The target, a bacterial SgcJ/EcaC family oxidoreductase, had this sequence: MDLDSSIESIVSTIENGWNEKKGEKYAEAFTEDAEFISITGKYLSGKNEITEWHNDIFEGVYSNTMLKVTVERTRQITDEIASVDSHFEFLQKGGTYFAPGWVLSHAVLKNTNEGWKILQLNNTVPYEPSR

The starting design, an 85-residue minibinder, had this one: MTPEEIRARYRARAEEMIREIEEKAKELSPEQREVVREQVEQVRRELGGEYIWWLLAFLGVLAAAVDLGKPSLIKKFKNGDAEFV

A model of the two together, with the target as the first chain:
């Protein structure tokens, strides 16, 4: 599967997993050894931790949110490594923003036999708003 | 829009979120209301600064915790353990 098709599949997977509140579905977009860093610097190592943590927050403060991912930039670095920058928008039921628009998500992708998957995902809050 | 005009819009949004949080917090226990009050005071001190986008993200999570009304979620703000994406 080429990079663009894999990115579309990754976006659909993480949106659907989030919106269904299923951490295991969300984590299908990740490699087994993937790492995740939150906007506060919390580290999650491996698909199991990513799954469990997302299940936990889906029962907490994110339980009534929907995720919308918009890809902003894509860079294929090698045949096996790419990066994607996206806006992760969090909306409450009824379409009202949960947070002030979006966080910036930087993903490093690895080309696998099953297509491109997320090897590393870092979320950040931009210093200066652009919209 | 200039960067300054964008920041002003987000400060206005933050003030609106704070008022909604304070209204919903009236339904909380006195202990929970005190945690929320402290968090809101800290946000207000920072609204004139350069971290408005972070403050809005913080307010979103705080608003969700207040709306859910769960002591365990609100206590996380006092301990610095609130969950953020």
């Amino acid at each position: 599967m080429d990079l663009d098709s894999s990115i579309e599949s990754i976006v659909s997977t993480i949106e659907n997993g989030w919106n269904e509140k299923k951490g295991e579905k969300y984590a299908e977009a990740f490699t087994e050894d993937a790492e995740f860093i939150s906007i506060t610097g919390k580290y999650l190592s491996g698909k199991n931790e990513i799954t469990e943590w997302h299940n936990d927050i889906f029962e907490g403060v994110y339980s009534n949110t929907m995720l919308k991912v918009t890809v902003e930039r894509t860079r294929q670095i090698t045949d096996e490594i790419a990066s994607v920058d996206s806006h992760f928008e969090f909306l409450q039921k009824g379409g009202t923003y949960f947070a002030p628009g979006w966080v910036l998500s930087h993903a490093v992708l690895k080309n696998t036999n099953e297509g491109w998957k997320i090897l590393q995902l870092n979320n950040t809050v931009p210093y200066e708003p652009s919209r | 829009m200039t960067p300054e005009e964008i920041r002003a819009r987000y400060r206005a949004r933050a003030e609106e979120m704070i008022r909604e949080i304070e209204e919903k917090a009236k339904e909380l226990s006195p202990e929970q209301r005190e945690v929320v009050r402290e968090q809101v005071e800290q946000v207000r001190r920072e609204l004139g600064g350069e971290y408005i986008w972070w403050l809005l993200a913080f307010l979103g999570v705080l608003a969700a915790a207040v709306d859910l009304g769960k002591p365990s979620l609100i206590k996380k703000f006092k301990n610095g353990d609130a969950e953020f994406v």

The site on the target included a largely hydrophobic pocket lined by W18, W53, Y62 and F90, with I39 and T40 beside it. Around it lay the loops containing V61 and F98 to P100, and the tail from V125 to R131. All structures and binding effects described here were computed, and none was measured.

## Variant 1: V61P

We began in the binder's third helix, where V61 packed against the target's V61 and F98. Proline there was predicted to boost binding. It kept both partners, so contacts alone did not explain the gain; its compact, rigid ring may have suited the local shape. V61P was carried forward as the running best.

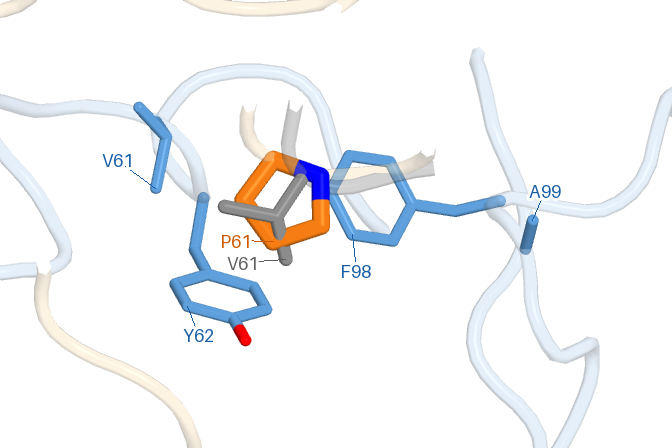
V61P beside target V61, Y62, F98 and A99, with the old side chain gray, the new one orange and target residues blue. Throughout, dashed lines are the polar contacts of just the one model drawn; the description keeps to bonds found in a majority of the models.

## Variant 2: G60R

Next door, binder G60 only grazed target F98 and A99. Arginine was predicted to diminish binding sharply. It packed on target F90 and hydrogen-bonded to its backbone, but binder A57 and A64 lost contact with target P100 and F98, respectively. A long side chain probably kept the helix from lying close.

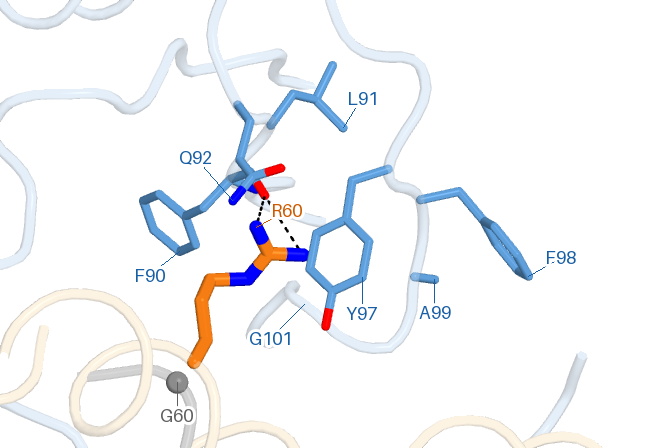
G60R near target F90, Q92, F98 and A99.

## Variant 3: F84Q

Binder F84, near the chain's end, rested on target I39 and T40. This variant came out far behind in the prediction. Glutamine touched the same residues, but a polar amide was presumably a poor substitute for an aromatic face against isoleucine.

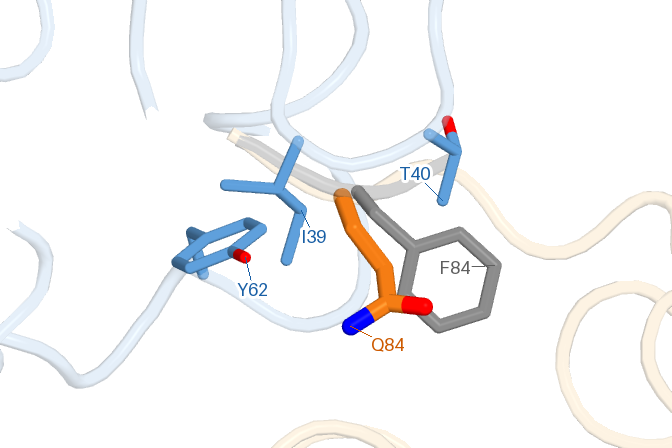
F84Q with target I39, T40 and Y62.

## Variant 4: R13I/G60L

Binder R13, in the first helix, brushed the target's Y97 to G101 stretch, while G60 lay near F98 and A99. Together, the replacements were predicted to destabilize the complex greatly. Isoleucine made little contact, leucine reached target F90, and the binder shifted, losing packing on target F98, A99 and P100. Bulk at position 60 was again a suspect, though the two effects could not be separated.

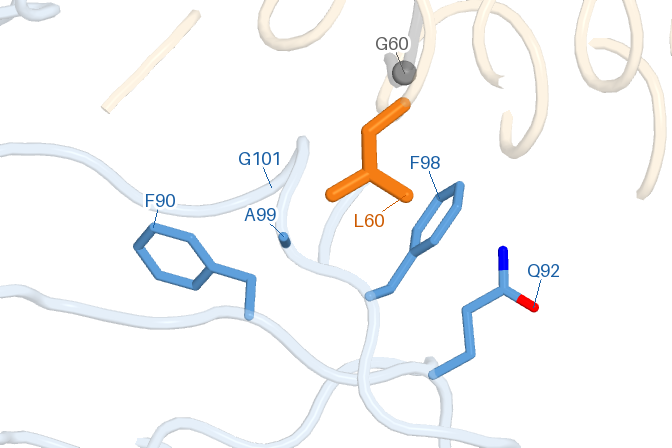
G60L near target F90, Q92, F98 and A99.

## Variant 5: A64N

In the third helix, binder A64 sat against target V61 and F98. Asparagine was predicted to diminish binding severely. It formed hydrogen bonds with target N64 and the backbone of target V61, while binder A57 came off target P100. The new bonds apparently could not pay for putting a larger, polar group on a close hydrophobic contact.

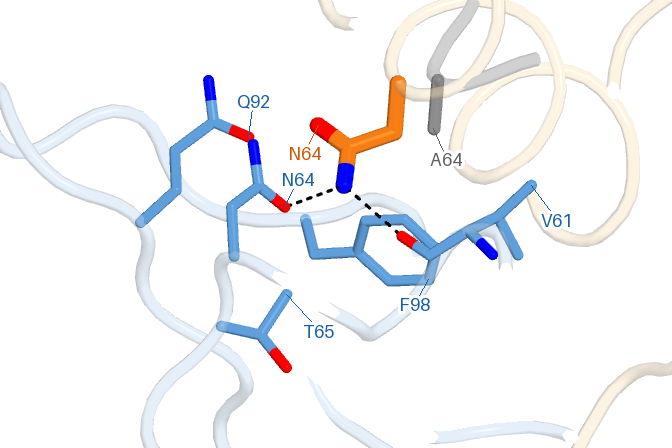
A64N among target V61, N64 and F98.

## Variant 6: V85D

The binder's last residue, V85, nestled among target W18, Y62 and F90, its backbone hydrogen-bonded to I39 and Y62. The prediction put the aspartate variant far behind. It stayed in the pocket and added hydrogen bonds to target H54 and N123. Stripping water from a charged side chain among aromatic rings likely cost more than those bonds returned.

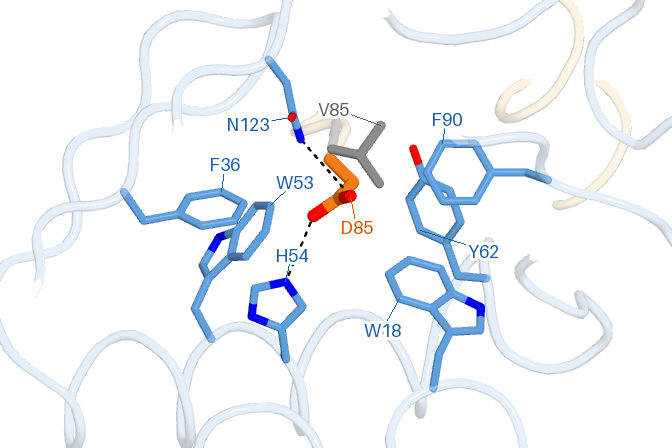
V85D among target W18, W53, H54, Y62, F90 and N123.

## Variant 7: L56F

Binder L56, in the third helix, leaned on target P100. Phenylalanine left predicted binding essentially unchanged. The ring packed on target A99 instead, suggesting an even trade of hydrophobic contacts. The running best kept leucine.

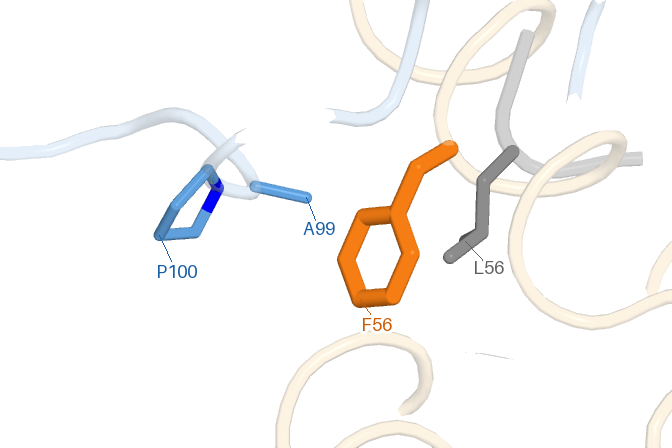
L56F beside target A99 and P100.

## Variant 8: R13A

Here binder R13, with its light touch on target Y97 and A99 to G101, was replaced alone. Alanine came out behind in the prediction. It made no lasting target contact, and binder W53 and A64 lost packing on target V125 and F98, respectively. Arginine may have helped support its neighbours at the interface.

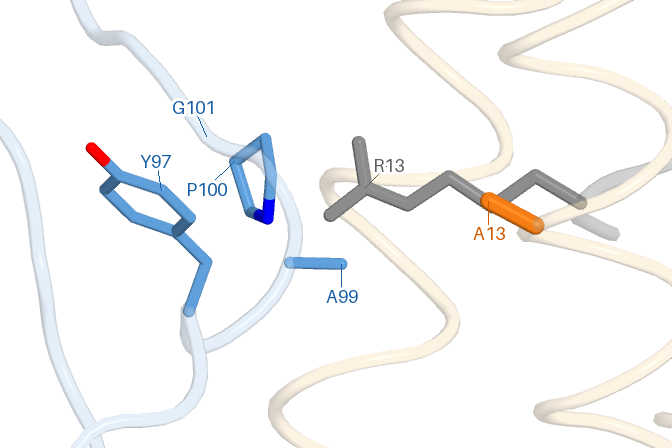
R13A near target Y97, A99, P100 and G101.

## Variant 9: L73R

In the binder's fourth helix, L73 lay against target G60. Arginine was predicted to destabilize the complex severely. No reliable binding arrangement emerged, so new contacts could not be read. A charged group may have been ill suited to this close, nonpolar contact.

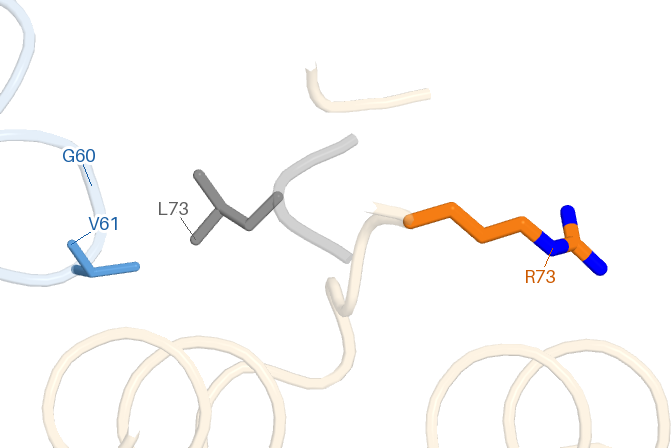
L73R, laid onto the earlier design's pose, beside target G60 and V61.

## Variant 10: A65I

Binder A65, in the third helix, made only glancing contact with target V61. With isoleucine, the design fell far behind in the prediction and could not be placed with confidence. A branched side chain might have crowded the interface or the binder's own helices.

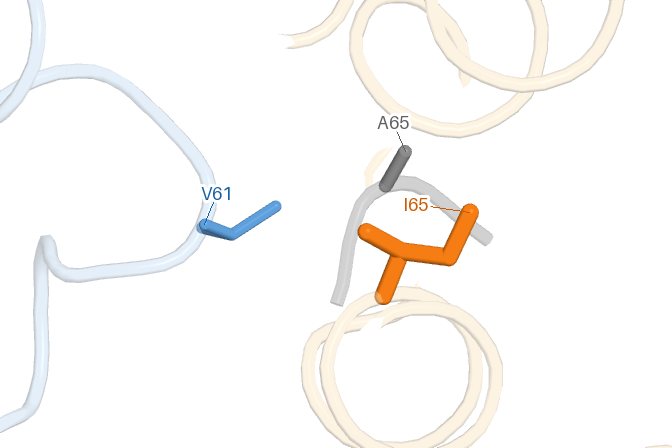
A65I next to target V61.

## Variant 11: Y10R

Binder Y10, in the first helix, packed along target Y127, E128 and P129 and hydrogen-bonded to the Y127 backbone. Arginine came out about level in the prediction. It preserved that bond and the P129 contact, which suggested that an aromatic ring was dispensable here. Tyrosine stayed in the running best.

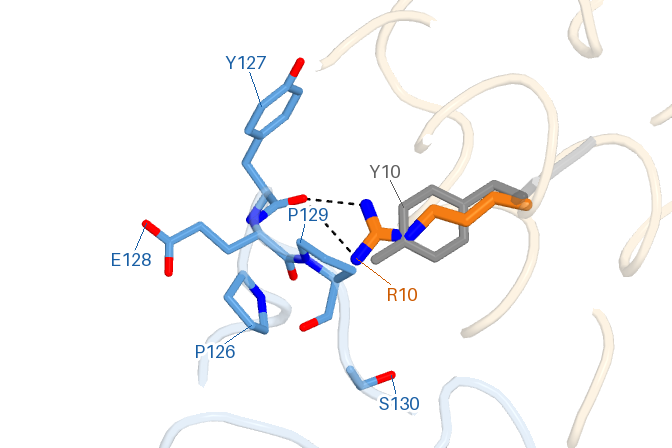
Y10R along target P126 to S130.

## Variant 12: L73Y

We returned to binder L73 and its contact with target G60. Tyrosine was predicted to diminish binding greatly, and the binder's position was again uncertain. Since tyrosine is uncharged, charge alone could not explain both results here; the size or shape of leucine probably mattered.

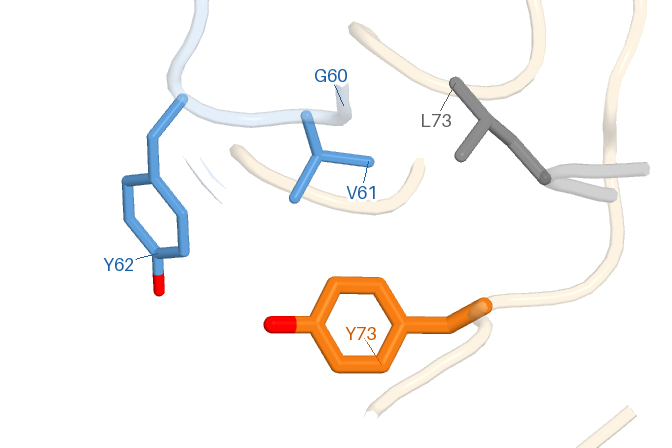
L73Y, laid onto the earlier design's pose, near target G60, V61 and Y62.

## Variant 13: R13E

This replacement reversed the charge of binder R13, at the edge of the target's Y97 to G101 loop. A large destabilization of the complex was predicted. Glutamate had no persistent target contact, and the other contacts did not explain the drop. With alanine behind and glutamate far behind, positive charge may have been useful, perhaps because the target is acidic overall.

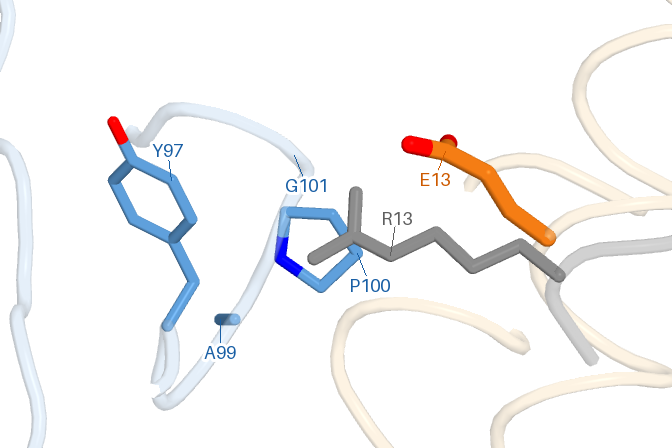
R13E near target Y97, A99, P100 and G101.

## Variant 14: I6R/E83D

Binder I6, in the first helix, packed on target Y127, while binder E83, in the terminal loop, lay against target W53 and I57. The pair was predicted to boost binding. R6 hydrogen-bonded to the target's P129 backbone and packed on R131; D83 kept its partners and gained a hydrogen bond to target W53. Binder R7 also regained a salt bridge with target E128.

Polar groups plausibly suited these edges of the site, though neither replacement could be credited alone. Both joined V61P in the running best.

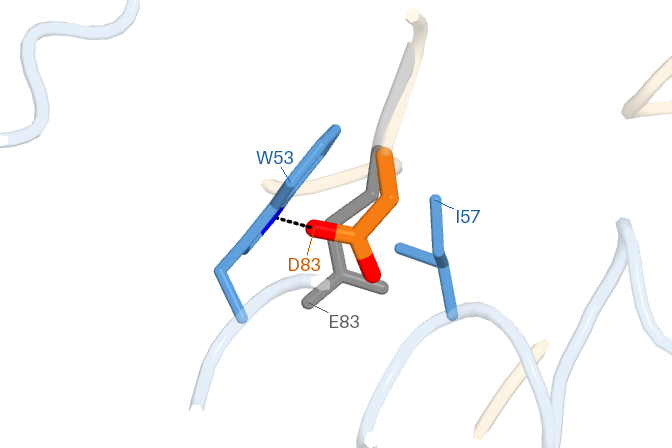
E83D with target W53 and I57.

## Variant 15: E50K/L68P

Binder E50, in a loop, packed on and hydrogen-bonded to target Y127, and L68, in the third helix, skimmed the target loop from G60 to N64. This combination came out far behind in the prediction. Lysine lost the hydrogen bond, and proline made no regular target contact. The missing bond, a helix disrupted by proline, or both could have been responsible.

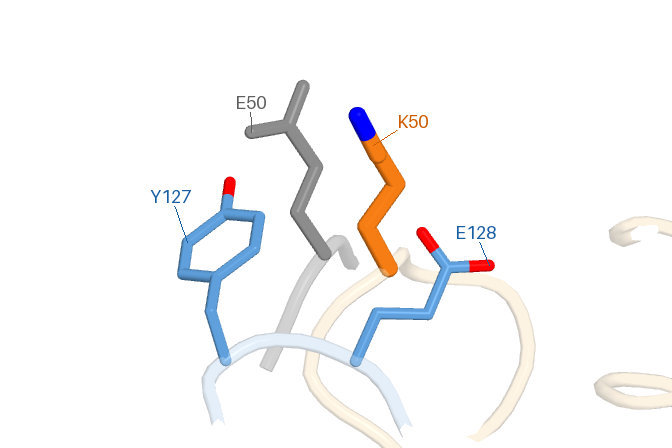
E50K near target Y127 and E128.

## Variant 16: R7M/L73F

Binder R7 held the salt bridge to target E128, and L73 still rested on target G60. These replacements were predicted to destabilize the complex markedly. Methionine lost the bridge, and binder R6 and Y10 lost their hydrogen bonds to the target's tail. Phenylalanine touched both target G60 and V61. A loosened tail and a poor fit at position 73 were both plausible causes.

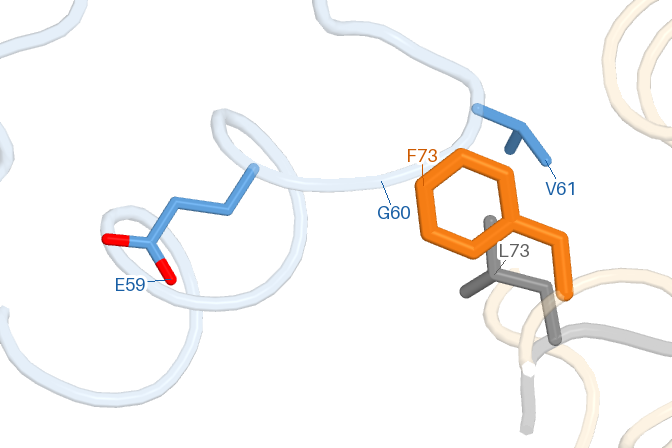
L73F beside target E59, G60 and V61.

## Variant 17: W54L/V85W

Binder W54, in the third helix, covered target I39, T40 and V125, while V85 occupied the aromatic pocket. Changing both was predicted to diminish binding drastically, and no trustworthy arrangement was found. Leucine may have covered too little surface, or tryptophan may have overfilled the pocket.

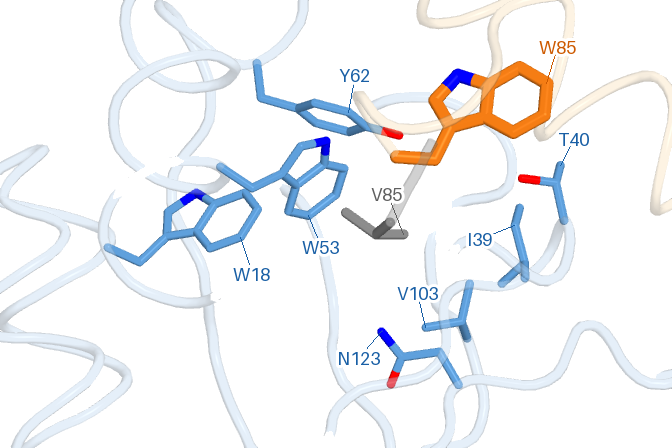
V85W, laid onto the earlier design's pose, among target W18, I39, W53, Y62 and V103.

## Variant 18: A57V

Binder A57, in the third helix, sat against target P100. Valine came out behind in the prediction. It kept that contact and added target V125, so lost packing was not the explanation. Its branched side chain, less favorable in a helix than alanine, may have introduced strain.

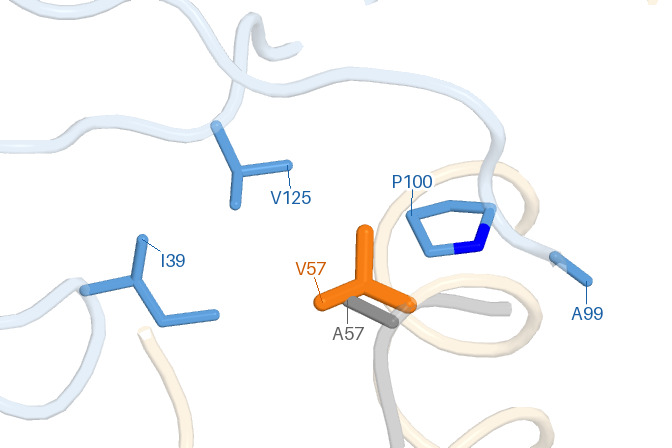
A57V with target I39, A99, P100 and V125.

## Variant 19: P61L

Binder P61 packed against target V61 and F98. Leucine was predicted to destabilize the complex strongly. It additionally reached target Y62, but binder D83 and V85 lost packing on target W53 and V103, respectively. The extra bulk may have disturbed the seating of the binder's terminal loop.

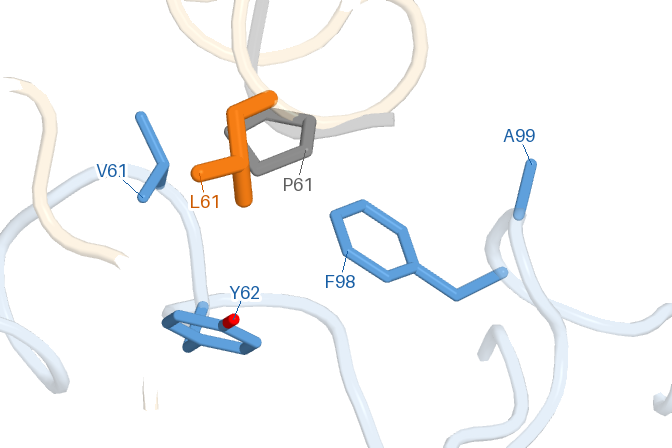
P61L among target V61, Y62, F98 and A99.

## The resulting design

The best design overall, I6R/V61P/E83D, came out far ahead of the start in the prediction, with a confidently modelled interface. Its sequence was: MTPEERRARYRARAEEMIREIEEKAKELSPEQREVVREQVEQVRRELGGEYIWWLLAFLGPLAAAVDLGKPSLIKKFKNGDADFV

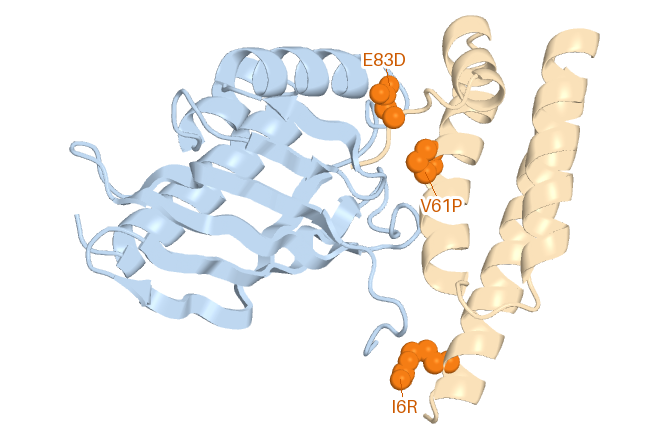
The whole final complex, with the target pale blue, the binder pale orange and the side chains that differ from the start as orange spheres.

## What the target wanted

The predictions favored a hydrophobic anchor at the binder's end: V85 in the pocket of target W18, Y62, F90 and V103, its backbone hydrogen-bonded to the rim, and aromatic F84 on target I39 and T40. Charged or polar replacements at these positions fared poorly.

The binder's third helix carried the broad contact. Its W53 lay on target P100, W102, V125 and P129, and its W54 on I39, T40 and V125, although neither was tested alone. Around them, the predictions favored compact binder residues: A57, G60, P61, A64 and A65. Position 56 accepted leucine or phenylalanine, whereas position 73 did best with leucine.

At the edges, the favored binder used polar groups: R6, R7, Y10 and E50 along the target's tail, and D83 against target W53. Arginine could stand in at position 10 and was preferred at 13 despite little direct contact. Above all, the predictions argued against enlarging the helix's small residues or burying charge in the pocket, even when doing so added contacts.